# Mutating a minibinder against a TetR/AcrR family regulator

The target is a TetR/AcrR family transcriptional regulator from Pseudomonadota.

Target sequence: MNAATASLRQPAEARQAEMVQAVLALAAQQEPASITTTDIAKAIGLSQGAVFRHFPSKQAIWLNVAQWLEATLLPLIQTAATSSPDPLESLGNIFRAHLQFVQENPGVPRFIFHELQQPADSPVKQQVAGMLQGYSGILIRVLQQAKAQGQVLPELDERSAATLFIGSIQGLVMQSMLAGFPALQPLIAGVLALYLRAICKDMSE

Starting binder: SKEEDNELFILLIGLRGMLDRNKVYSKNPDKYKNTDVKPITPEEYDKVKKFVEEADVSKFSEENKKLYEQVKKEFDELEKKKS

Backbone model:
Amino acid sequence: MNAATASLRQPAEARQAEMVQAVLALAAQQEPASITTTDIAKAIGLSQGAVFRHFPSKQAIWLNVAQWLEATLLPLIQTAATSSPDPLESLGNIFRAHLQFVQENPGVPRFIFHELQQPADSPVKQQVAGMLQGYSGILIRVLQQAKAQGQVLPELDERSAATLFIGSIQGLVMQSMLAGFPALQPLIAGVLALYLRAICKDMSE
Amino acid sequence: SKEEDNELFILLIGLRGMLDRNKVYSKNPDKYKNTDVKPITPEEYDKVKKFVEEADVSKFSEENKKLYEQVKKEFDELEKKKS
């Protein structure tokens, strides 16, 4: 690859991603509701008018962040889901990849929980719901593989197990907003081990 | 520590899973050849072998000792078939 080829990348999509990253960096440091187009413009060296063309409202900001999240997180989860021919190893890899993603993107949970607390339905909530459905689908397929391989309880309800998996990560993420991620690091293996104990076949077998 | 015990549990569950998967595949390869159920890879086999040969079981919790014994039993059976 030469420099001329790299400079011909689609500037509009790269610009959109840059703005989303600026929003997420700001959300790591301040209330999501307080983020303005002026704050974003300063962070990336653009005029407020240029930012406004991409984010003509606060809802547009949040929707772009939610779209970016789905486009980033789901491929990460899918890659981890196929990371091993052993589905239980893949589940562990999904768990760790999701938590690492949150640790690297601390503005994401602040934004998501802020939006989920709003009582009205919204395009942002619909985007997040679609992402969670996709994530659940990935987990269900991995759990079905584990069942076919005799590794988990044959009566396991894959939907409940997928919900518990995501819920356990969400719980850790919520607590990290209170105590910081380093305080939770010792618990990550413990939570995953508890999950595996709940779904795996009896050790007496 | 508890964290180390939990990480070992997760590792042992994964090793058991590799052996379980191989056993399921080996019983009916034609049923699984176009599925996600795959035989143990050489890399996975070496991982289990190295762990079984190098493990210091004296450090393990009772739970992890039981799980280790399941892994070792299944690996020894697999190794017999290869010899």
């Amino acid at each position: 690859m030469n420099a001329a080829t790299a400079s011909l990348r689609q500037p509009a999509e790269a610009r959109q991603a840059e703005m989303v990253q600026a929003v997420l960096a700001l959300a790591a440091q301040q209330e999501p509701a307080s983020i303005t187009t002026t704050d974003i413009a300063k962070a990336i060296g653009l005029s407020q008018g240029a930012v406004f063309r991409h984010f003509p409202s606060k809802q547009a900001i949040w929707l772009n962040v939610a779209q970016w999240l789905e486009a980033t997180l789901l491929p990460l989860i899918q890659t981890a889901a196929t990371s091993s021919p052993d589905p239980l190893e893949s589940l562990g890899n999904i768990f760790r990849a999701h938590l690492q993603f949150v640790q690297e993107n601390p503005g994401v949970p602040r934004f998501i929980f802020h939006e989920l607390q709003q009582p009205a339905d919204s395009p942002v909530k619909q985007q997040v719901a679609g992402m969670l459905q996709g994530y659940s689908g990935i987990l269900i397929r991995v759990l079905q593989q584990a069942k076919a391989q005799g590794q988990v309880l044959p009566e396991l309800d894959e939907r409940s197990a997928a919900t518990l998996f995501i819920g356990s990560i969400q719980g850790l993420v919520m607590q990290s907003m209170l105590a910081g991620f380093p305080a939770l690091q010792p618990l990550i293996a413990g939570v995953l081990a508890l999950y595996l104990r709940a779904i795996c076949k009896d050790m007496s077998e | 520590s508890k964290e180390e015990d939990n990480e070992l549990f997760i590792l042992l569950i994964g090793l058991r899973g590799m052996l379980d998967r191989n056993k399921v595949y080996s019983k009916n390869p034609d049923k699984y050849k176009n599925t996600d159920v795959k035989p143990i890879t050489p890399e996975e086999y070496d991982k289990v072998k190295k762990f079984v040969e190098e493990a210091d079981v004296s450090k393990f919790s009772e739970e992890n000792k039981k799980l280790y014994e399941q892994v070792k039993k299944e690996f020894d059976e697999l190794e017999k078939k290869k010899s």

All structures and binding outcomes here are computational estimates, and none has been measured.

## Round 1: E7R, F9K

On the binder's first helix, E7 grazes target A189, while F9 rests against target A193 and R197. How do two positive side chains fare here?

Prediction: Affinity falls sharply relative to the starting design, which remains the parent (the best design so far). The variant cannot be placed reliably. Lysine may sacrifice aromatic packing and repel R197, though neither mutation is tested alone.

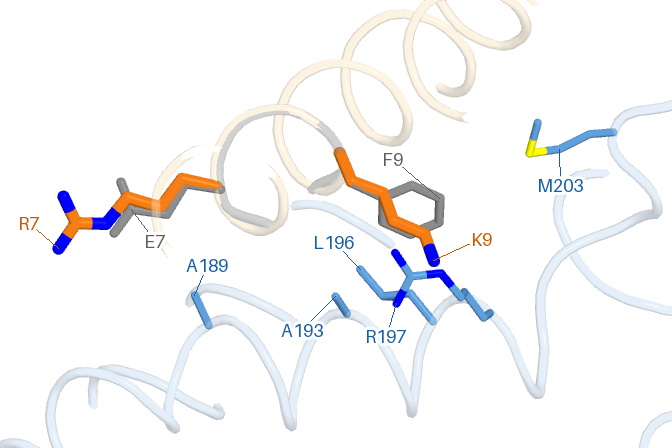
F9K and E7R on the parent's pose near target A189, A193 and R197, with old side chains gray, new ones orange and target residues blue. In every panel, a dashed line is a polar contact in that particular model; the text goes by what most predictions agree on, which may be fewer bonds.

## Round 2: M18S, D36E, E44Y, L67V

Binder loop residue D36 hydrogen-bonds to target Q145, and binder E44 sits near the like-charged target E89. Binder M18 brushes target D86 and E89, and binder L67 skims target M203. What follows from replacing all four?

Prediction: The variant ranks worse and is dropped. Its position is uncertain, so contacts cannot explain the decline.

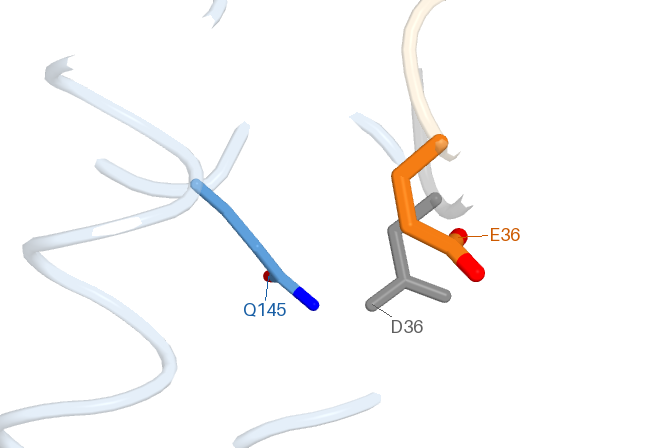
D36E beside target Q145.

## Round 3: E7L, R21I

Binder E7 lightly touches target A189, and R21, farther along the same helix, lies against target P85 and Q149. What if both become hydrophobic?

Prediction: The parent stays, as predicted affinity falls steeply and no dependable pose emerges. Isoleucine may lack the reach and polarity that suit arginine to this patch.

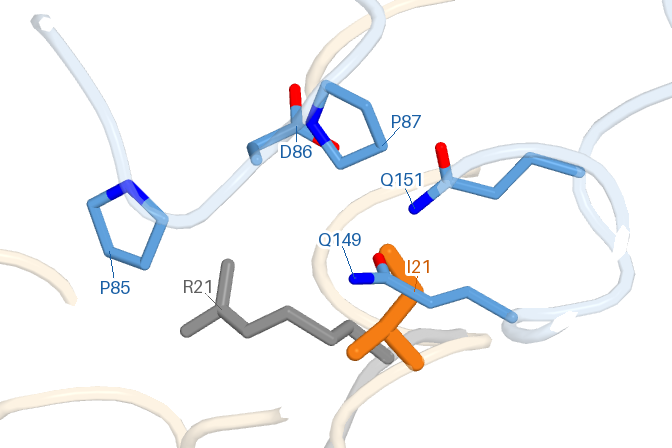
R21I on the parent's pose, near target P85, D86 and Q149.

## Round 4: F9W, V37M

Binder F9 contacts target A193 and R197, while binder loop residue V37 meets target Q149. How does extra bulk affect the ranking?

Prediction: This pair ranks far worse and is discarded. No clear placement is found; tryptophan could crowd the target helix, but methionine may also contribute.

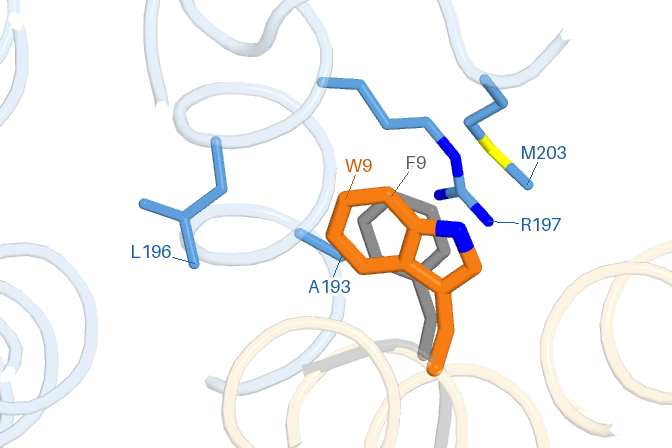
F9W among target A193, L196, R197 and M203.

## Round 5: Y32W, E63M

Y32, in binder helix 2, grazes target A148. E63, in helix 4, forms a salt bridge with target R197 and touches target M203. What do tryptophan and methionine do here?

Prediction: A large fall in predicted affinity leaves the parent in place. The pose is unresolved, but neutral methionine cannot keep the salt bridge, a plausible cost.

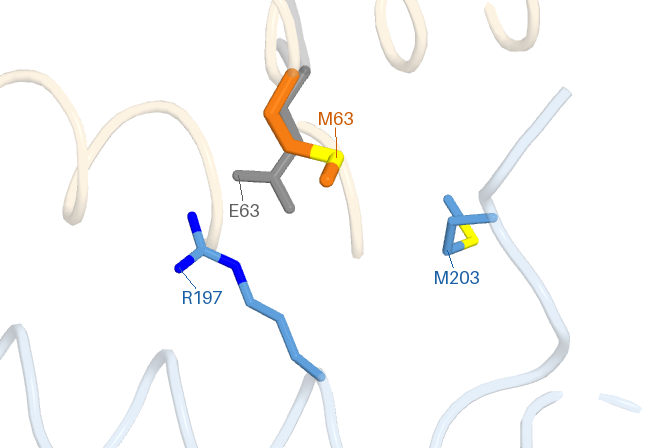
E63M beside target R197 and M203.

## Round 6: F9L, R16M, V24Y, K38W

Binder F9 covers target A193 and R197, and binder R16 hydrogen-bonds to the backbone of target K201 despite their like charges. Binder V24 and K38 touch target Q149 and P85, respectively. Where does this combination rank?

Prediction: It ranks far worse, lacks a trustworthy pose and is set aside. Losing the F9 ring or the R16 hydrogen bond could matter, but the four effects cannot be separated.

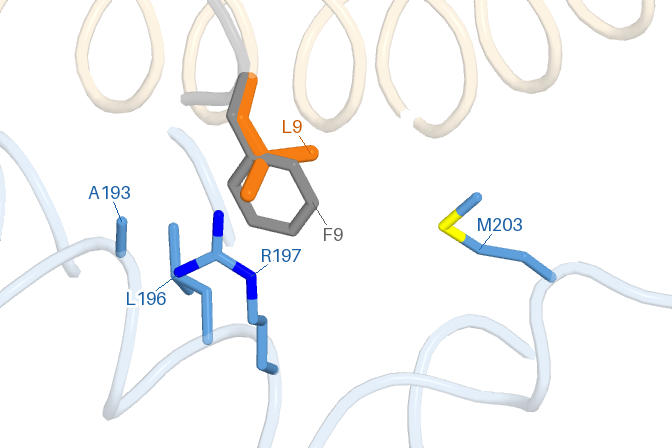
F9L on the parent's pose, near target A193 and R197.

## Round 7: N6T, R16Y

Binder N6 lies over target A189, G190 and A193, while binder R16 reaches the backbone of target K201. How do threonine and tyrosine compare?

Prediction: Modelled affinity falls a long way, and the parent is kept. With no reliable pose, one can only suggest that branched threonine strains the helix or that tyrosine misses arginine's hydrogen bond.

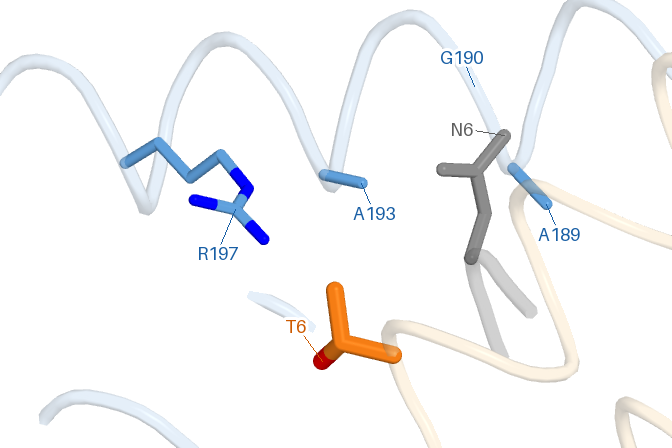
N6T facing target A189, G190 and A193.

## Round 8: F9L, I10L

Binder F9 meets target A193 and R197, and its neighbor I10 nestles among target A189, L192, A193 and L196. What happens with leucine at both positions?

Prediction: Although still hydrophobic, the variant ranks far worse and is rejected. Its placement is uncertain, but the result suggests that shape matters at one or both sites.

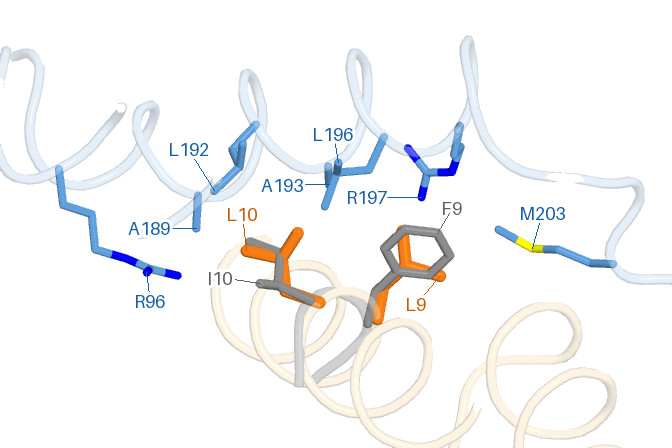
I10L and F9L near target A189, L192, A193, L196 and R197.

## Round 9: I13V, D20I

In binder helix 1, I13 touches target C200 and D20 forms a salt bridge with target K201. What comes of trimming one side chain and making the other nonpolar?

Prediction: Affinity rises greatly in the model, and this variant becomes the parent. Binder V13 now meets target L88, and binder I20 meets target Q151. Binder K38 and E63 lose contact with target P85 and M203, respectively. The helix may settle more snugly, outweighing the lost salt bridge, though neither mutation can be credited alone.

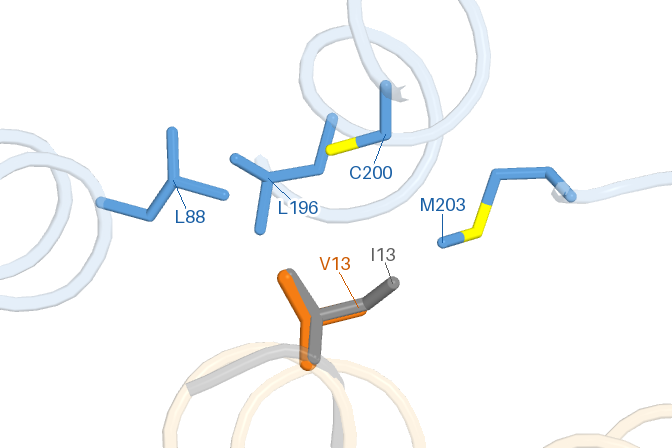
I13V among target L88, L196, C200 and M203.

## Round 10: R21I, V37I

Binder R21 leans on target P85 and Q149, and binder V37 also touches Q149. How does isoleucine fare in both places?

Prediction: The variant ranks far worse than the new parent, which stays, and its pose is unresolved. R21I also appeared in round 3, casting suspicion on the loss of arginine.

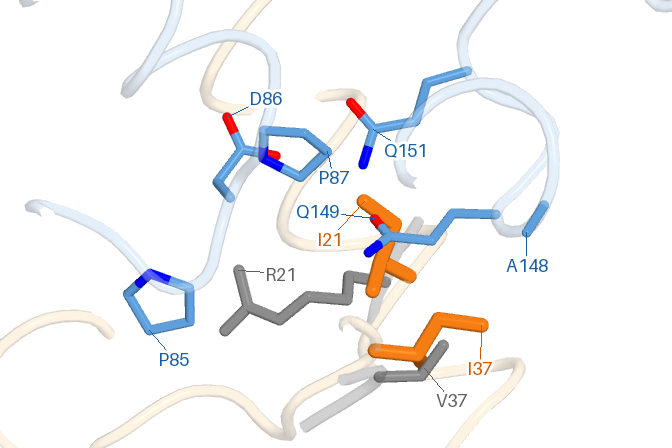
R21I and V37I on the parent's pose, near target P85, A148 and Q149.

## Round 11: G14I, V37I

G14, midway along binder helix 1, scarcely reaches target D86 and E89. Binder V37 contacts target Q149. What do isoleucines do at these sites?

Prediction: Computed affinity rises, and both mutations carry forward. Binder I14 lies against target L88 and E89, and binder I37 against target A148 and Q149. Binder M18 and R21 gain contact with target D86, and binder R16 with target M203, while binder I20 and D36 lose their packing against target Q151 and Q145. I14 plausibly fills space that glycine left empty, although I37 may help too.

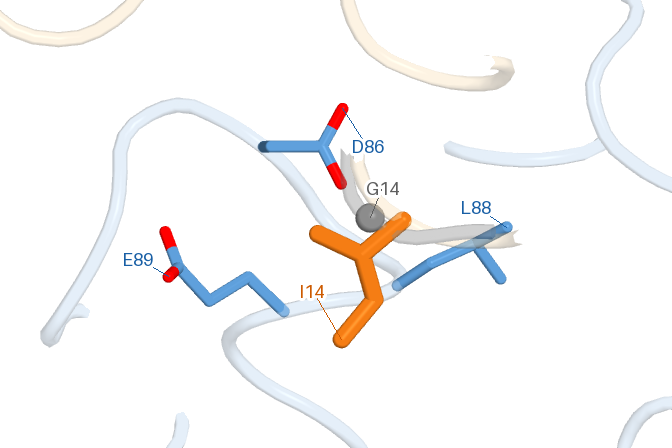
G14I beside target D86, L88 and E89.

## Round 12: E3Q, M18N, I20M, R21Y

Binder E3, M18 and I20 touch target P186, D86 and G150, respectively, and binder R21 forms a salt bridge with D86. What results from changing all four?

Prediction: The design ranks far worse and is not kept. It docks differently: binder N18 hydrogen-bonds to the backbone of target P56, binder M20 meets target L63, and binder Y21 meets target Q59, L63 and P123. Removing two partners of D86 may have weakened the original arrangement.

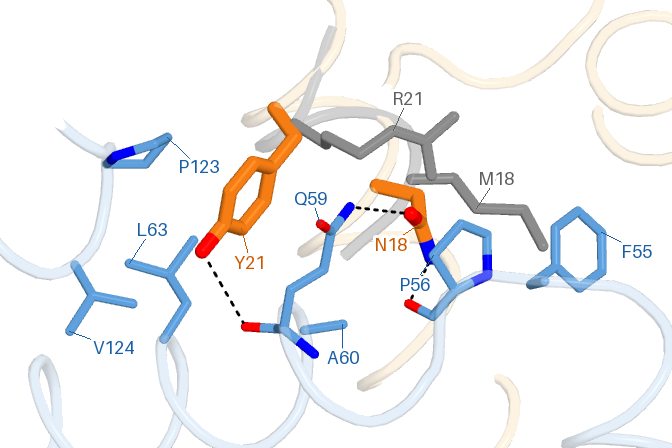
R21Y and M18N near target P56, Q59, L63 and P123, with the parent overlaid on the variant's pose.

## Round 13: N6A, I20L, D36N, D46E

Binder N6 spans target A189, G190 and A193. Binder I20 touches target G150, binder D36 hydrogen-bonds to target Q145, and binder D46 has no steady partner. Which way does the ranking move?

Prediction: This set ranks worse, so the parent stands. Binder A6 keeps only A189, L20 merely grazes target Q149 and G150, and binder N36 touches Q145 without the hydrogen bond. Binder R21 also loses its salt bridge to target D86. These lost polar links may explain the decline.

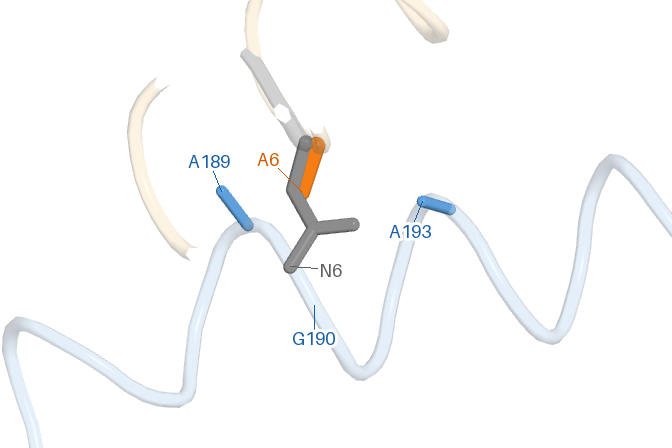
N6A opposite target A189, G190 and A193.

## Round 14: E7L, E44F

Binder E7 rests on target A189, while E44, in binder helix 3, sits near the acidic target D86 and E89. What happens when both glutamates turn hydrophobic?

Prediction: Expected affinity falls heavily, and neither mutation is kept. No firm pose is available to explain why. Any relief from charge repulsion is apparently outweighed.

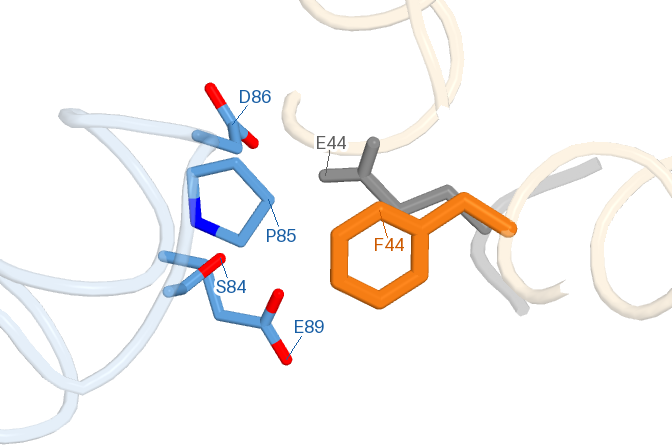
E44F near target S84, P85, D86 and E89.

## Round 15: N6A, V24K, K27E, Y45K

Binder N6 contacts target A189, G190 and A193, and binder V24 contacts target Q149. Binder K27 (helix 1) and Y45 (helix 3) make no lasting target contact. How does this set compare?

Prediction: It ranks better and becomes the parent. Binder A6 touches only A189, binder K24 reaches target A148 and Q149, and binder K38 gains a backbone hydrogen bond to Q149. Lysine's longer chain may improve coverage there. N6A also appeared in a variant that ranked worse, so its own effect is unclear.

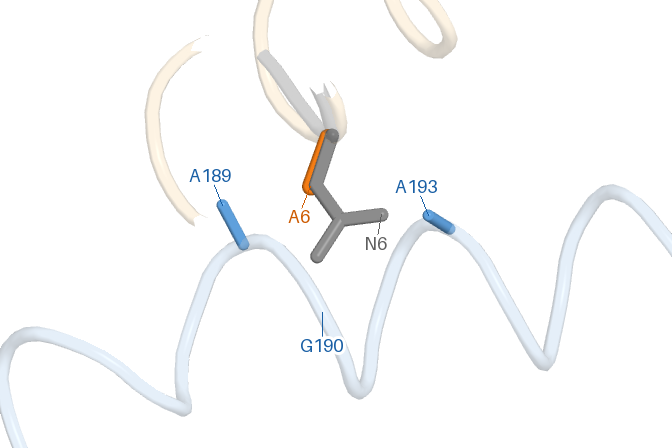
N6A alongside target A189, G190 and A193.

## Round 16: E3K, V13G, M18F, I20A

Along binder helix 1, E3, V13, M18 and I20 meet target P186, C200, D86 and G150, respectively. What follows from one charge reversal and three size changes?

Prediction: Predicted affinity falls sharply, and the parent remains. The variant finds no convincing placement. Glycine and alanine probably remove useful packing, and glycine may loosen the helix.

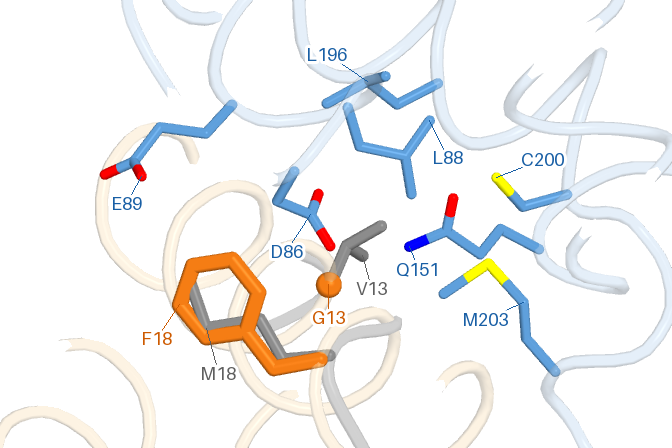
V13G and M18F on the parent's pose, near target D86, L88 and C200.

## Round 17: E7R, E63K

Binder E7 brushes target A189, and binder E63 pairs with target R197. What does reversing both charges do?

Prediction: The variant ranks far worse and is dropped. Its pose is uncertain, but lysine would likely turn attraction to R197 into repulsion. E7R may share the blame.

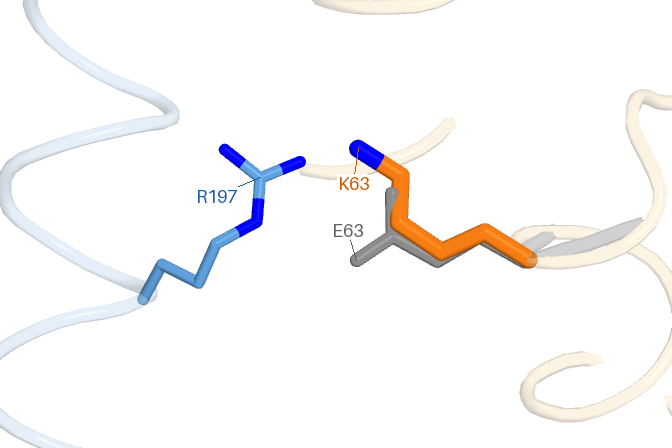
E63K on the parent's pose, beside target R197.

## The final design

The round 15 design is the overall best, carrying N6A, I13V, G14I, D20I, V24K, K27E, V37I and Y45K. It ranks far better than the start, and its interface is predicted with confidence.

Final sequence: SKEEDAELFILLVILRGMLIRNKKYSENPDKYKNTDIKPITPEEKDKVKKFVEEADVSKFSEENKKLYEQVKKEFDELEKKKS

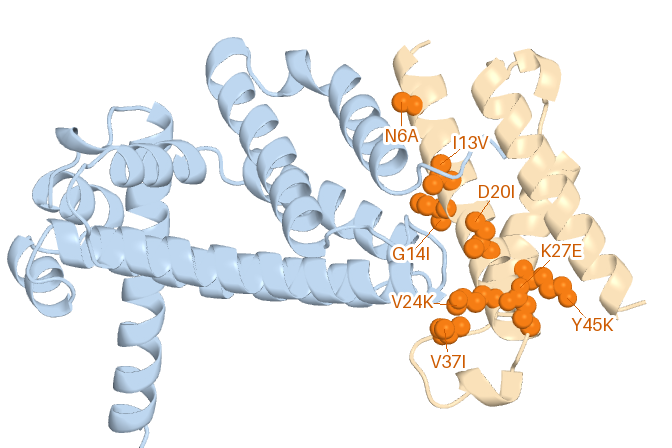
The final complex, with the target pale blue, the binder pale orange and side chains that differ from the start as orange spheres.

## What this target wants

The predictions favor a binder helix with a closely fitted hydrophobic face. Aromatic F9 and branched I10 cover the target helix around A193, while binder V13, I14 and I20 set branched side chains against target C200, L88 and G150. Long K24 and hydrophobic I37 on the binder extend the interface over target A148 and Q149.

Around this face, the favored design matches charges: binder R21 with target D86, binder K47 with target E89, and binder E63 with target R197.

The predictions discourage replacing binder F9, R21 or E63, and variants altering binder E7, I10, R16 or M18 also rank worse. Because mutations always came in groups, these warnings apply most firmly to the combinations tried.